Substitutions in a minibinder against VapC20

The binder covers a mostly helical surface of VapC20, the 23S rRNA-specific endonuclease of Mycobacterium tuberculosis. The surface combines alanines, larger aliphatic residues and tryptophans with basic side chains and stretches of exposed backbone.

Target sequence: MIFVDTSFWAALGNAGDARHGTAKRLWASKPPVVMTSNHVLGETWTLLNRRCGHRAAVAAAAIRLSTVVRVEHVTADLEEQAWEWLVRHDEREYSFVDATSFAVMRKKGIQNAYAFDGDFSAAGFVEVRPE

Starting binder, 85 residues: SVNYKFADAFADEVAKNNGDELGEFAEKINVFLLEKARDKKLKKNVKELIKQLLKAADKKKKGEDASEPLEKIREILRQWQKDKQ

Here is the predicted structure of the unmutated complex.
């Protein structure tokens, strides 16, 4: 199972992104089950809408209808775990959404992420790359 | 009871686009959804959505009525929302 980060969705949805080709290669490997979160999708909307416009953001929102992408709902408990984690970790500028993603991954036992920014690796997860 | 509010909002927004915009939208849908589809049923359904988007795009470019493909797009999205829930 793979957790998919905002940086991956944004790269996949923007042909002008330097990591677009890498994102497409990873996506073409067709992992059997992928997970993301409602917080990641919200952040993806904001980023794509700003950089590529409303139509690109709407197209990405179709992920919510996909049967192969599980959208995990970040509960109040997971948000509390994210806040506790953020307070204890000053080694990098982790975002709130990253911390909620880490909490989801710990709860689900997921080690592998589609992510590009190095934050998941720094937090002890595996940022997957093409072979 | 299935809530179709998202599928309907999505379909309404799609309908506002001109022919070139619908073509671009179809390409992005292909990237997000079809490249990942291993399920034959999902792959077929995503291909049908793209087909209707391109039909609507062609009709709008020609100044023709696009109501038929746009209604089929709504039906597809409603069925996906029902299946997802």

All structures and outcomes here are model predictions, not experimental results. Each variant is compared with its parent, the best design up to that point. Residues belong to the binder unless marked as the target's.

1. Our model estimates that F32M diminishes binding. F32, on helix 2, lies against target W9, L12, G13, A59, A60 and I63. Methionine keeps the backbone hydrogen bond to target W27 but no longer reaches target G13 or A59, which suggests that the broad ring fills this hydrophobic site better than a flexible chain.

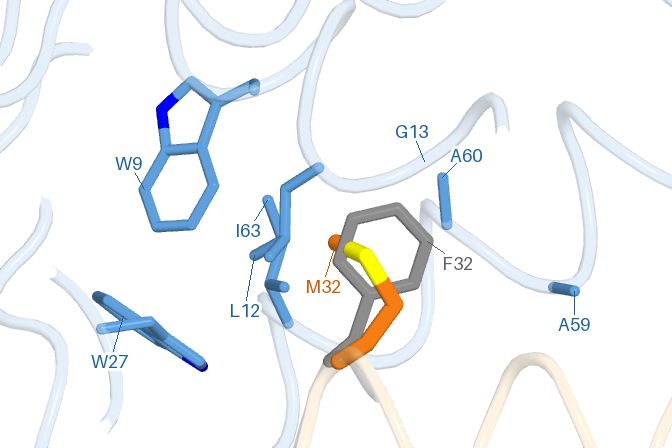
F32M, with the old side chain in gray, the new one in orange, and target W9, L12, G13, W27, A59, A60 and I63 in blue. In every panel, a dashed line is a polar contact in that particular model; a bond that most other predictions lack is treated as absent in the text.

2. For F6S, the prediction is much weaker binding than the parent's. F6, on helix 1, rests on target A61 and L65, and the serine variant cannot be placed reliably on the target. A small polar side chain probably leaves this nonpolar patch uncovered.

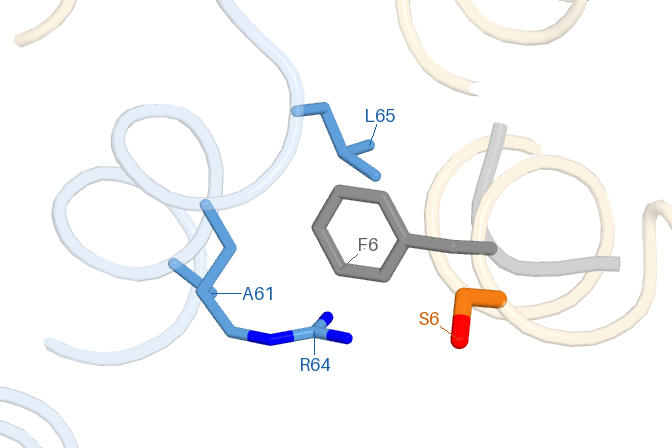
F6S beside target A61, R64 and L65.

3. Consider E21D. Relative to the parent, predicted affinity is probably lowered. Aspartate preserves this helix 2 position's salt bridge with target R55, but N17, E24 and F25 lose their contacts with that arginine. The shorter side chain may hold it in a less favorable position.

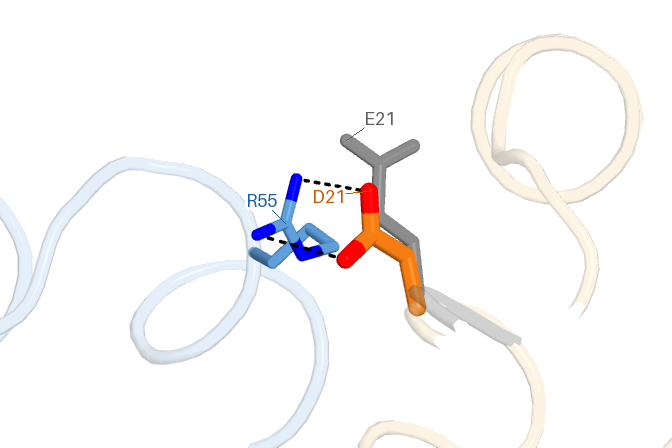
E21D beside target R55.

4. Our model estimates that F10M sharply diminishes binding. F10, on helix 1, covers target V58 and A62, whereas the variant has no dependable binding pose. Methionine is also hydrophobic, so shape or rigidity may matter here.

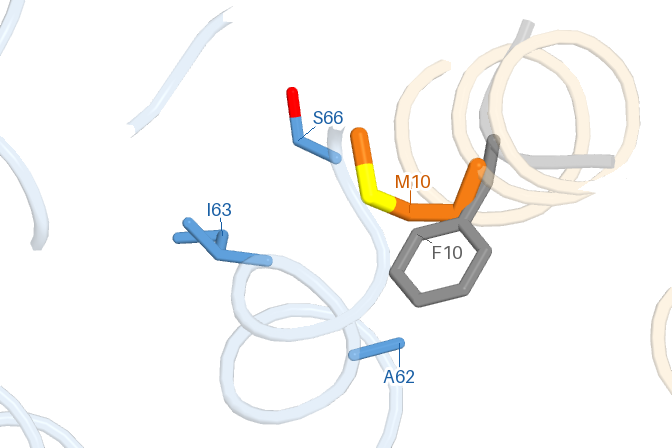
F10M with target A62, I63 and S66, the parent overlaid on the variant's pose.

5. For F32W+L33Y+Q81M+K84E, the computed call is greatly weakened binding. In the parent, F32 fills the site around target W9 and I63, L33 touches target A62, Q81 meets target L65, and K84 hydrogen-bonds to the backbone of target S66 and V69. The variant's placement is uncertain. The larger rings might crowd helix 2 against the target, but no substitution can be singled out.

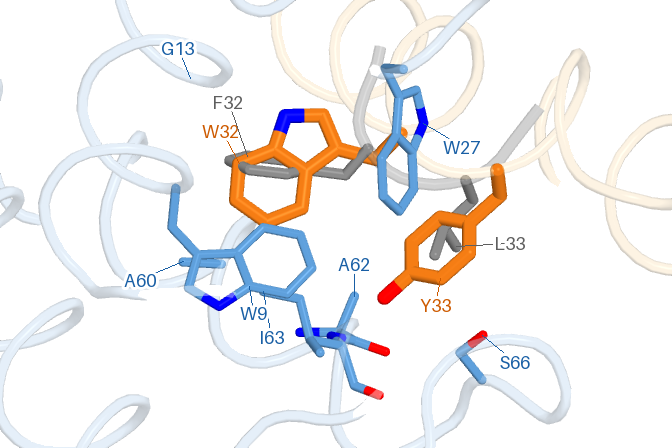
F32W+L33Y among target W9, G13, W27, A60, A62, I63 and S66.

6. Consider F6W+F25W+I29Q+K36W. Predicted affinity falls far below the parent's. The tryptophans replace F6 at target A61 and L65, F25 at target R55, V58 and A59, and the loop residue K36 near target W27 and P31. I29 only grazes target A59 and A62. No convincing complex emerges, and added bulk is a plausible but unisolated cause.

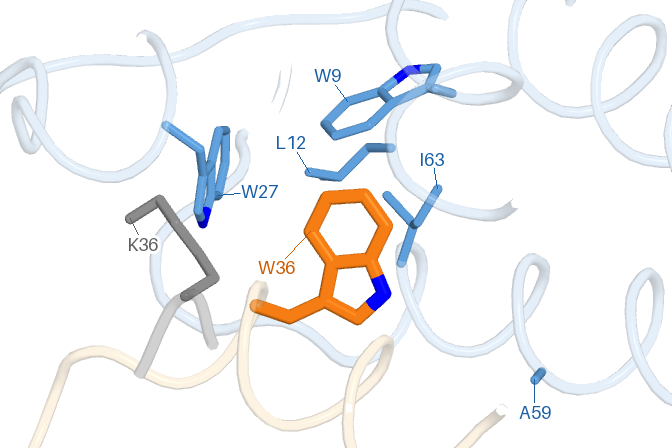
K36W with target W9, L12, W27, A59 and I63, the parent overlaid on the variant's pose.

7. Our model estimates that W80L greatly boosts binding. W80, on helix 4, sits against target L65, which leucine only brushes. Elsewhere, E35 gains a salt bridge with target K24, and K36 loses contact with target V34. The smaller side chain may let the binder settle better, although the contacts hardly explain so large a gain. This variant becomes the parent.

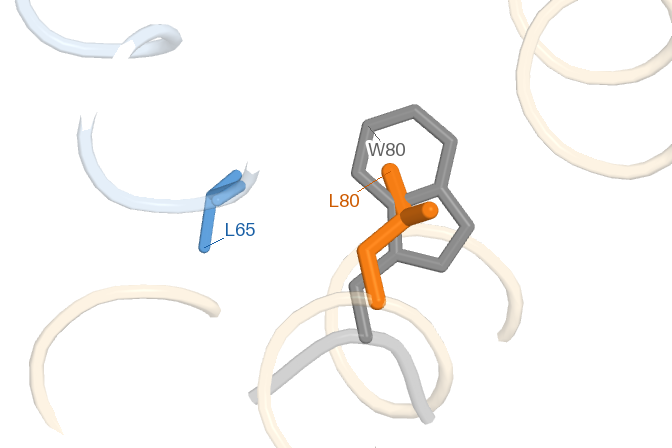
W80L beside target L65.

8. For E13I+K36W+L42P+L77M, the prediction is much weaker binding. The parent's E13 hydrogen-bonds to target H54, and K36 to the backbone of target W27, S29 and P31. L42 touches target V68, while L77 skims target L65. The variant has no reliable pose. Losing those polar side chains could contribute, as could a proline distorting helix 3.

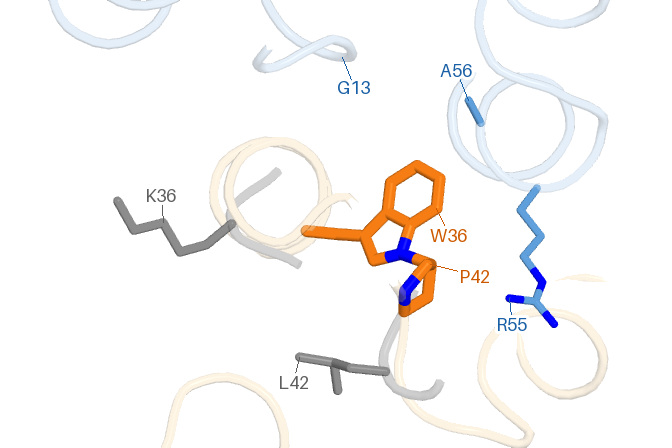
K36W+L42P with target G13, R55 and A56, the parent overlaid on the variant's pose.

9. Consider K36L. Predicted affinity is about the same as the parent's. Leucine gives up lysine's hydrogen bonds to the target backbone, stays on target W27 and V68, and adds packing against target K30, P31 and V34. E35 loses its salt bridge but gains a backbone hydrogen bond to target K30. Gains and losses appear to cancel, and the parent stays.

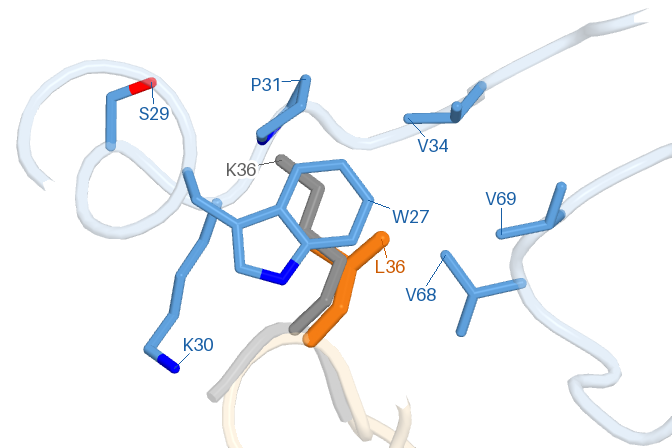
K36L among target W27, S29, K30, P31, V34 and V68.

10. Our model estimates that F10I+E21Q+V31I+K36P boosts binding. I10 keeps contact with target V58 but not A62, and Q21 lies against target R55 without the former salt bridge. I31, like valine, touches target L12 and makes a backbone hydrogen bond to target W27. P36 retains only the packing on target W27, while R38 now reaches target K30. Proline may stiffen the loop and I31 may fit more snugly, but the credit belongs to the set, which is carried forward whole.

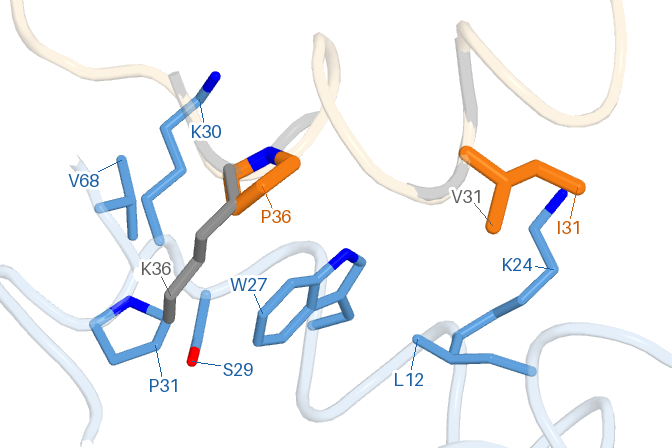
V31I+K36P among target L12, K24, W27, K30, P31 and V68.

11. For L34G, the computed call is essentially unchanged binding. Neither residue makes a lasting target contact from this helix 2 position, which may explain the tolerance. Elsewhere, P36 gains target V68 and E13 loses its hydrogen bond to target H54, among other shifts. L34 is kept.

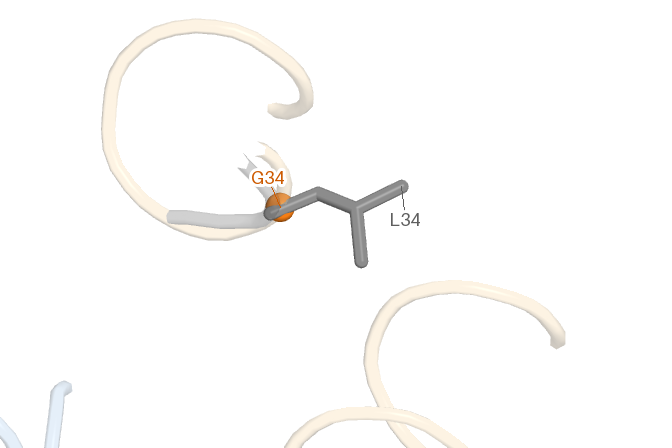
L34G, with no target residue near enough to be drawn.

12. Consider F25I. Expected affinity is neither clearly raised nor lowered. F25, on helix 2, spans target R55, V58 and A59, whereas isoleucine reaches only the arginine. New packing of N17 on target R55, P36 on target V68 and K84 on target L65 may compensate. The parent keeps F25.

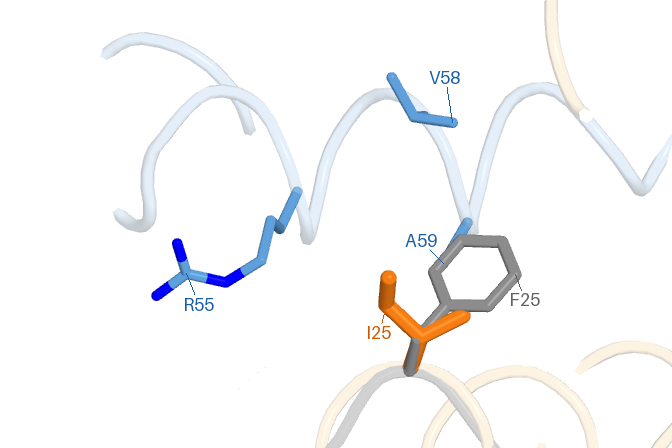
F25I beside target R55, V58 and A59.

13. Our model estimates that I10F+F25S+F32Y+R38W severely diminishes binding. Position 10, at target V58, returns to its starting residue. Serine removes the ring over target V58 and A59, tyrosine adds a hydroxyl at the hydrophobic F32 site, and tryptophan replaces a loop arginine that hydrogen-bonds to the backbone of target K30. Without a trustworthy pose, their effects cannot be separated.

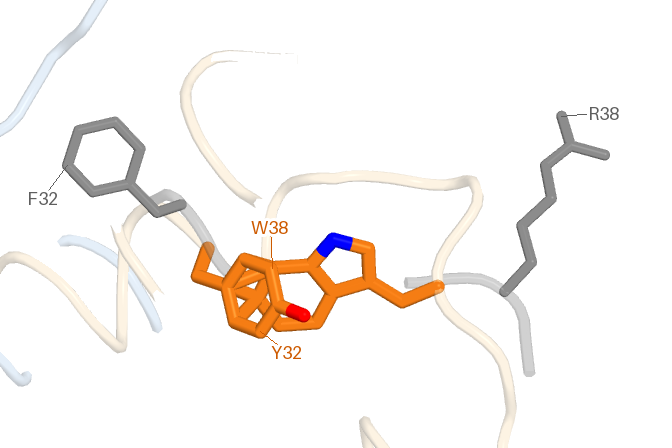
F32Y+R38W, the parent overlaid on the variant's pose, with no target residue near enough to be drawn.

14. For P36Q, predicted binding is greatly weakened relative to the parent. Glutamine stays on target W27, reaches target V68 and hydrogen-bonds to the backbone of target V69. However, E24 and F25 lose target R55, and K28 loses its hydrogen bond to the backbone of target G13. These mixed changes do not explain the size of the drop, though this parent may depend on proline to shape its loop.

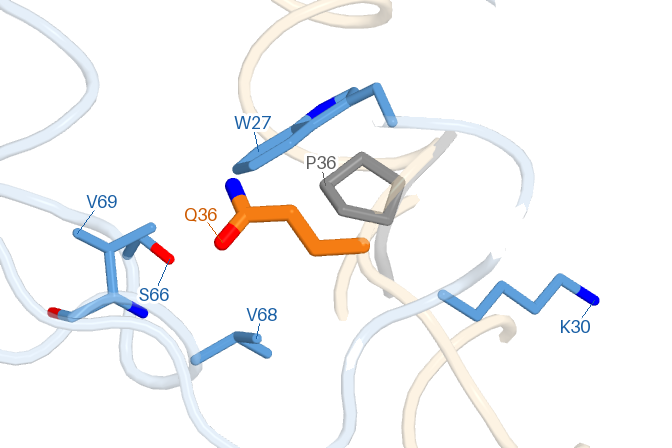
P36Q among target W27, K30, S66, V68 and V69.

15. Consider F25M. Modelled affinity is lowered relative to the parent. Methionine keeps target R55 but releases target V58 and A59, the latter now met by I29. Isoleucine gives up the same contacts without a clear penalty, so the contacts alone do not account for this. Methionine's greater flexibility may be the cost.

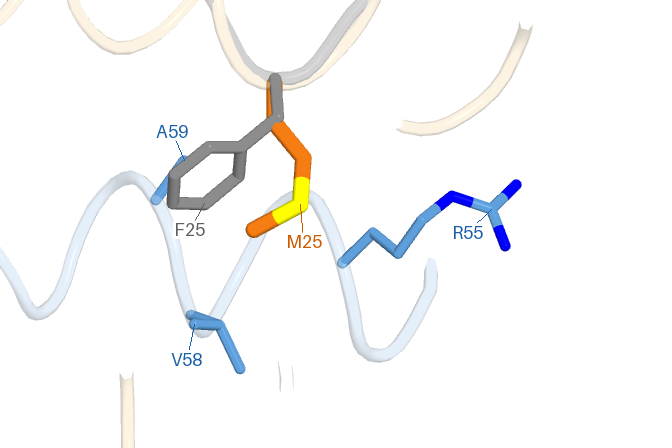
F25M beside target R55, V58 and A59.

16. Our model estimates that P36A+R38K+L42E+L80M leaves binding about unchanged. A36 still touches target W27, and M80 target L65. K38 hydrogen-bonds to the backbone of target P31 and P32 instead of K30. E42 forms hydrogen bonds with target S66 and T67, which leucine scarcely reaches. The cost of desolvating glutamate or losing proline could offset these bonds. The set is not carried forward.

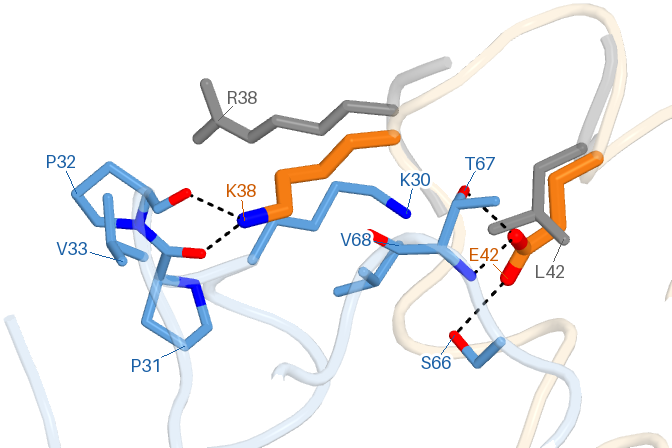
R38K+L42E among target K30, P31, P32, S66, T67 and V68.

17. For N17F, the prediction is improved binding. N17, in the loop between helices 1 and 2, makes only glancing contact with target R55, whereas phenylalanine packs against it. E24 loses its salt bridge to that arginine, and F25 its packing there. An aromatic face suits arginine's flat, charged group and aliphatic stem, which may outweigh those losses. N17F is kept.

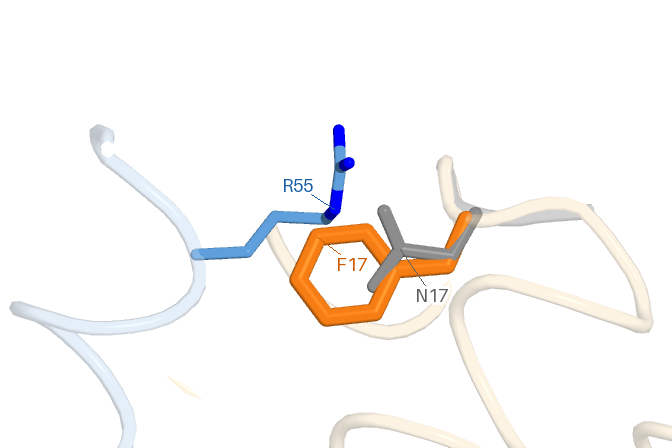
N17F beside target R55.

The best design overall carries F10I+N17F+E21Q+V31I+K36P+W80L. It is predicted to bind far better than the start, with a confidently modelled interface.

Final sequence: SVNYKFADAIADEVAKFNGDQLGEFAEKINIFLLEPARDKKLKKNVKELIKQLLKAADKKKKGEDASEPLEKIREILRQLQKDKQ

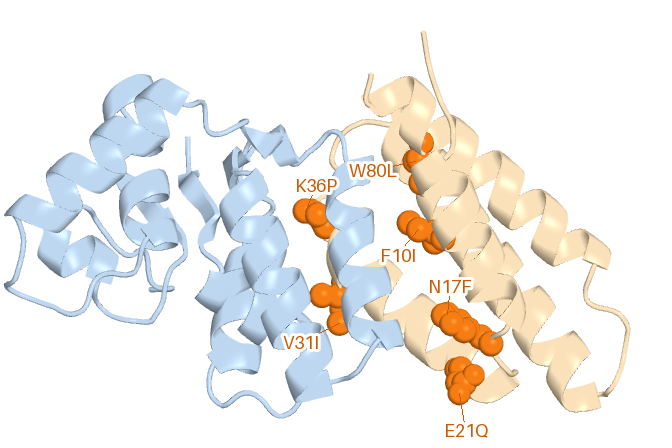
The whole final complex, with the target in pale blue, the binder in pale orange and side chains that differ from the start as orange spheres.

The predictions favor a closely fitted hydrophobic center against this target. Phenylalanine suits position 32, over target W9, L12 and I63, and position 6, over target A61, R64 and L65. Position 10 accommodates phenylalanine or isoleucine at target V58, as does position 25 near target R55. At position 80, beside target L65, leucine is strongly preferred to tryptophan.

At the rim, the predictions favor an aromatic residue at position 17 against target R55, where the final design has no salt bridge. They also favor keeping P36 on target W27 together with I10, Q21 and I31. The final polar contacts, untested by single substitutions, include E35 with target K24 and hydrogen bonds from K28, R38 and K84 to the target backbone.

The substitutions to avoid, by these predictions, are serine at 6, methionine at 10, 25 or 32, glutamine in place of P36, and probably aspartate at 21. Every combination that introduces tryptophan at the interface also fares much worse, though none isolates it as the cause.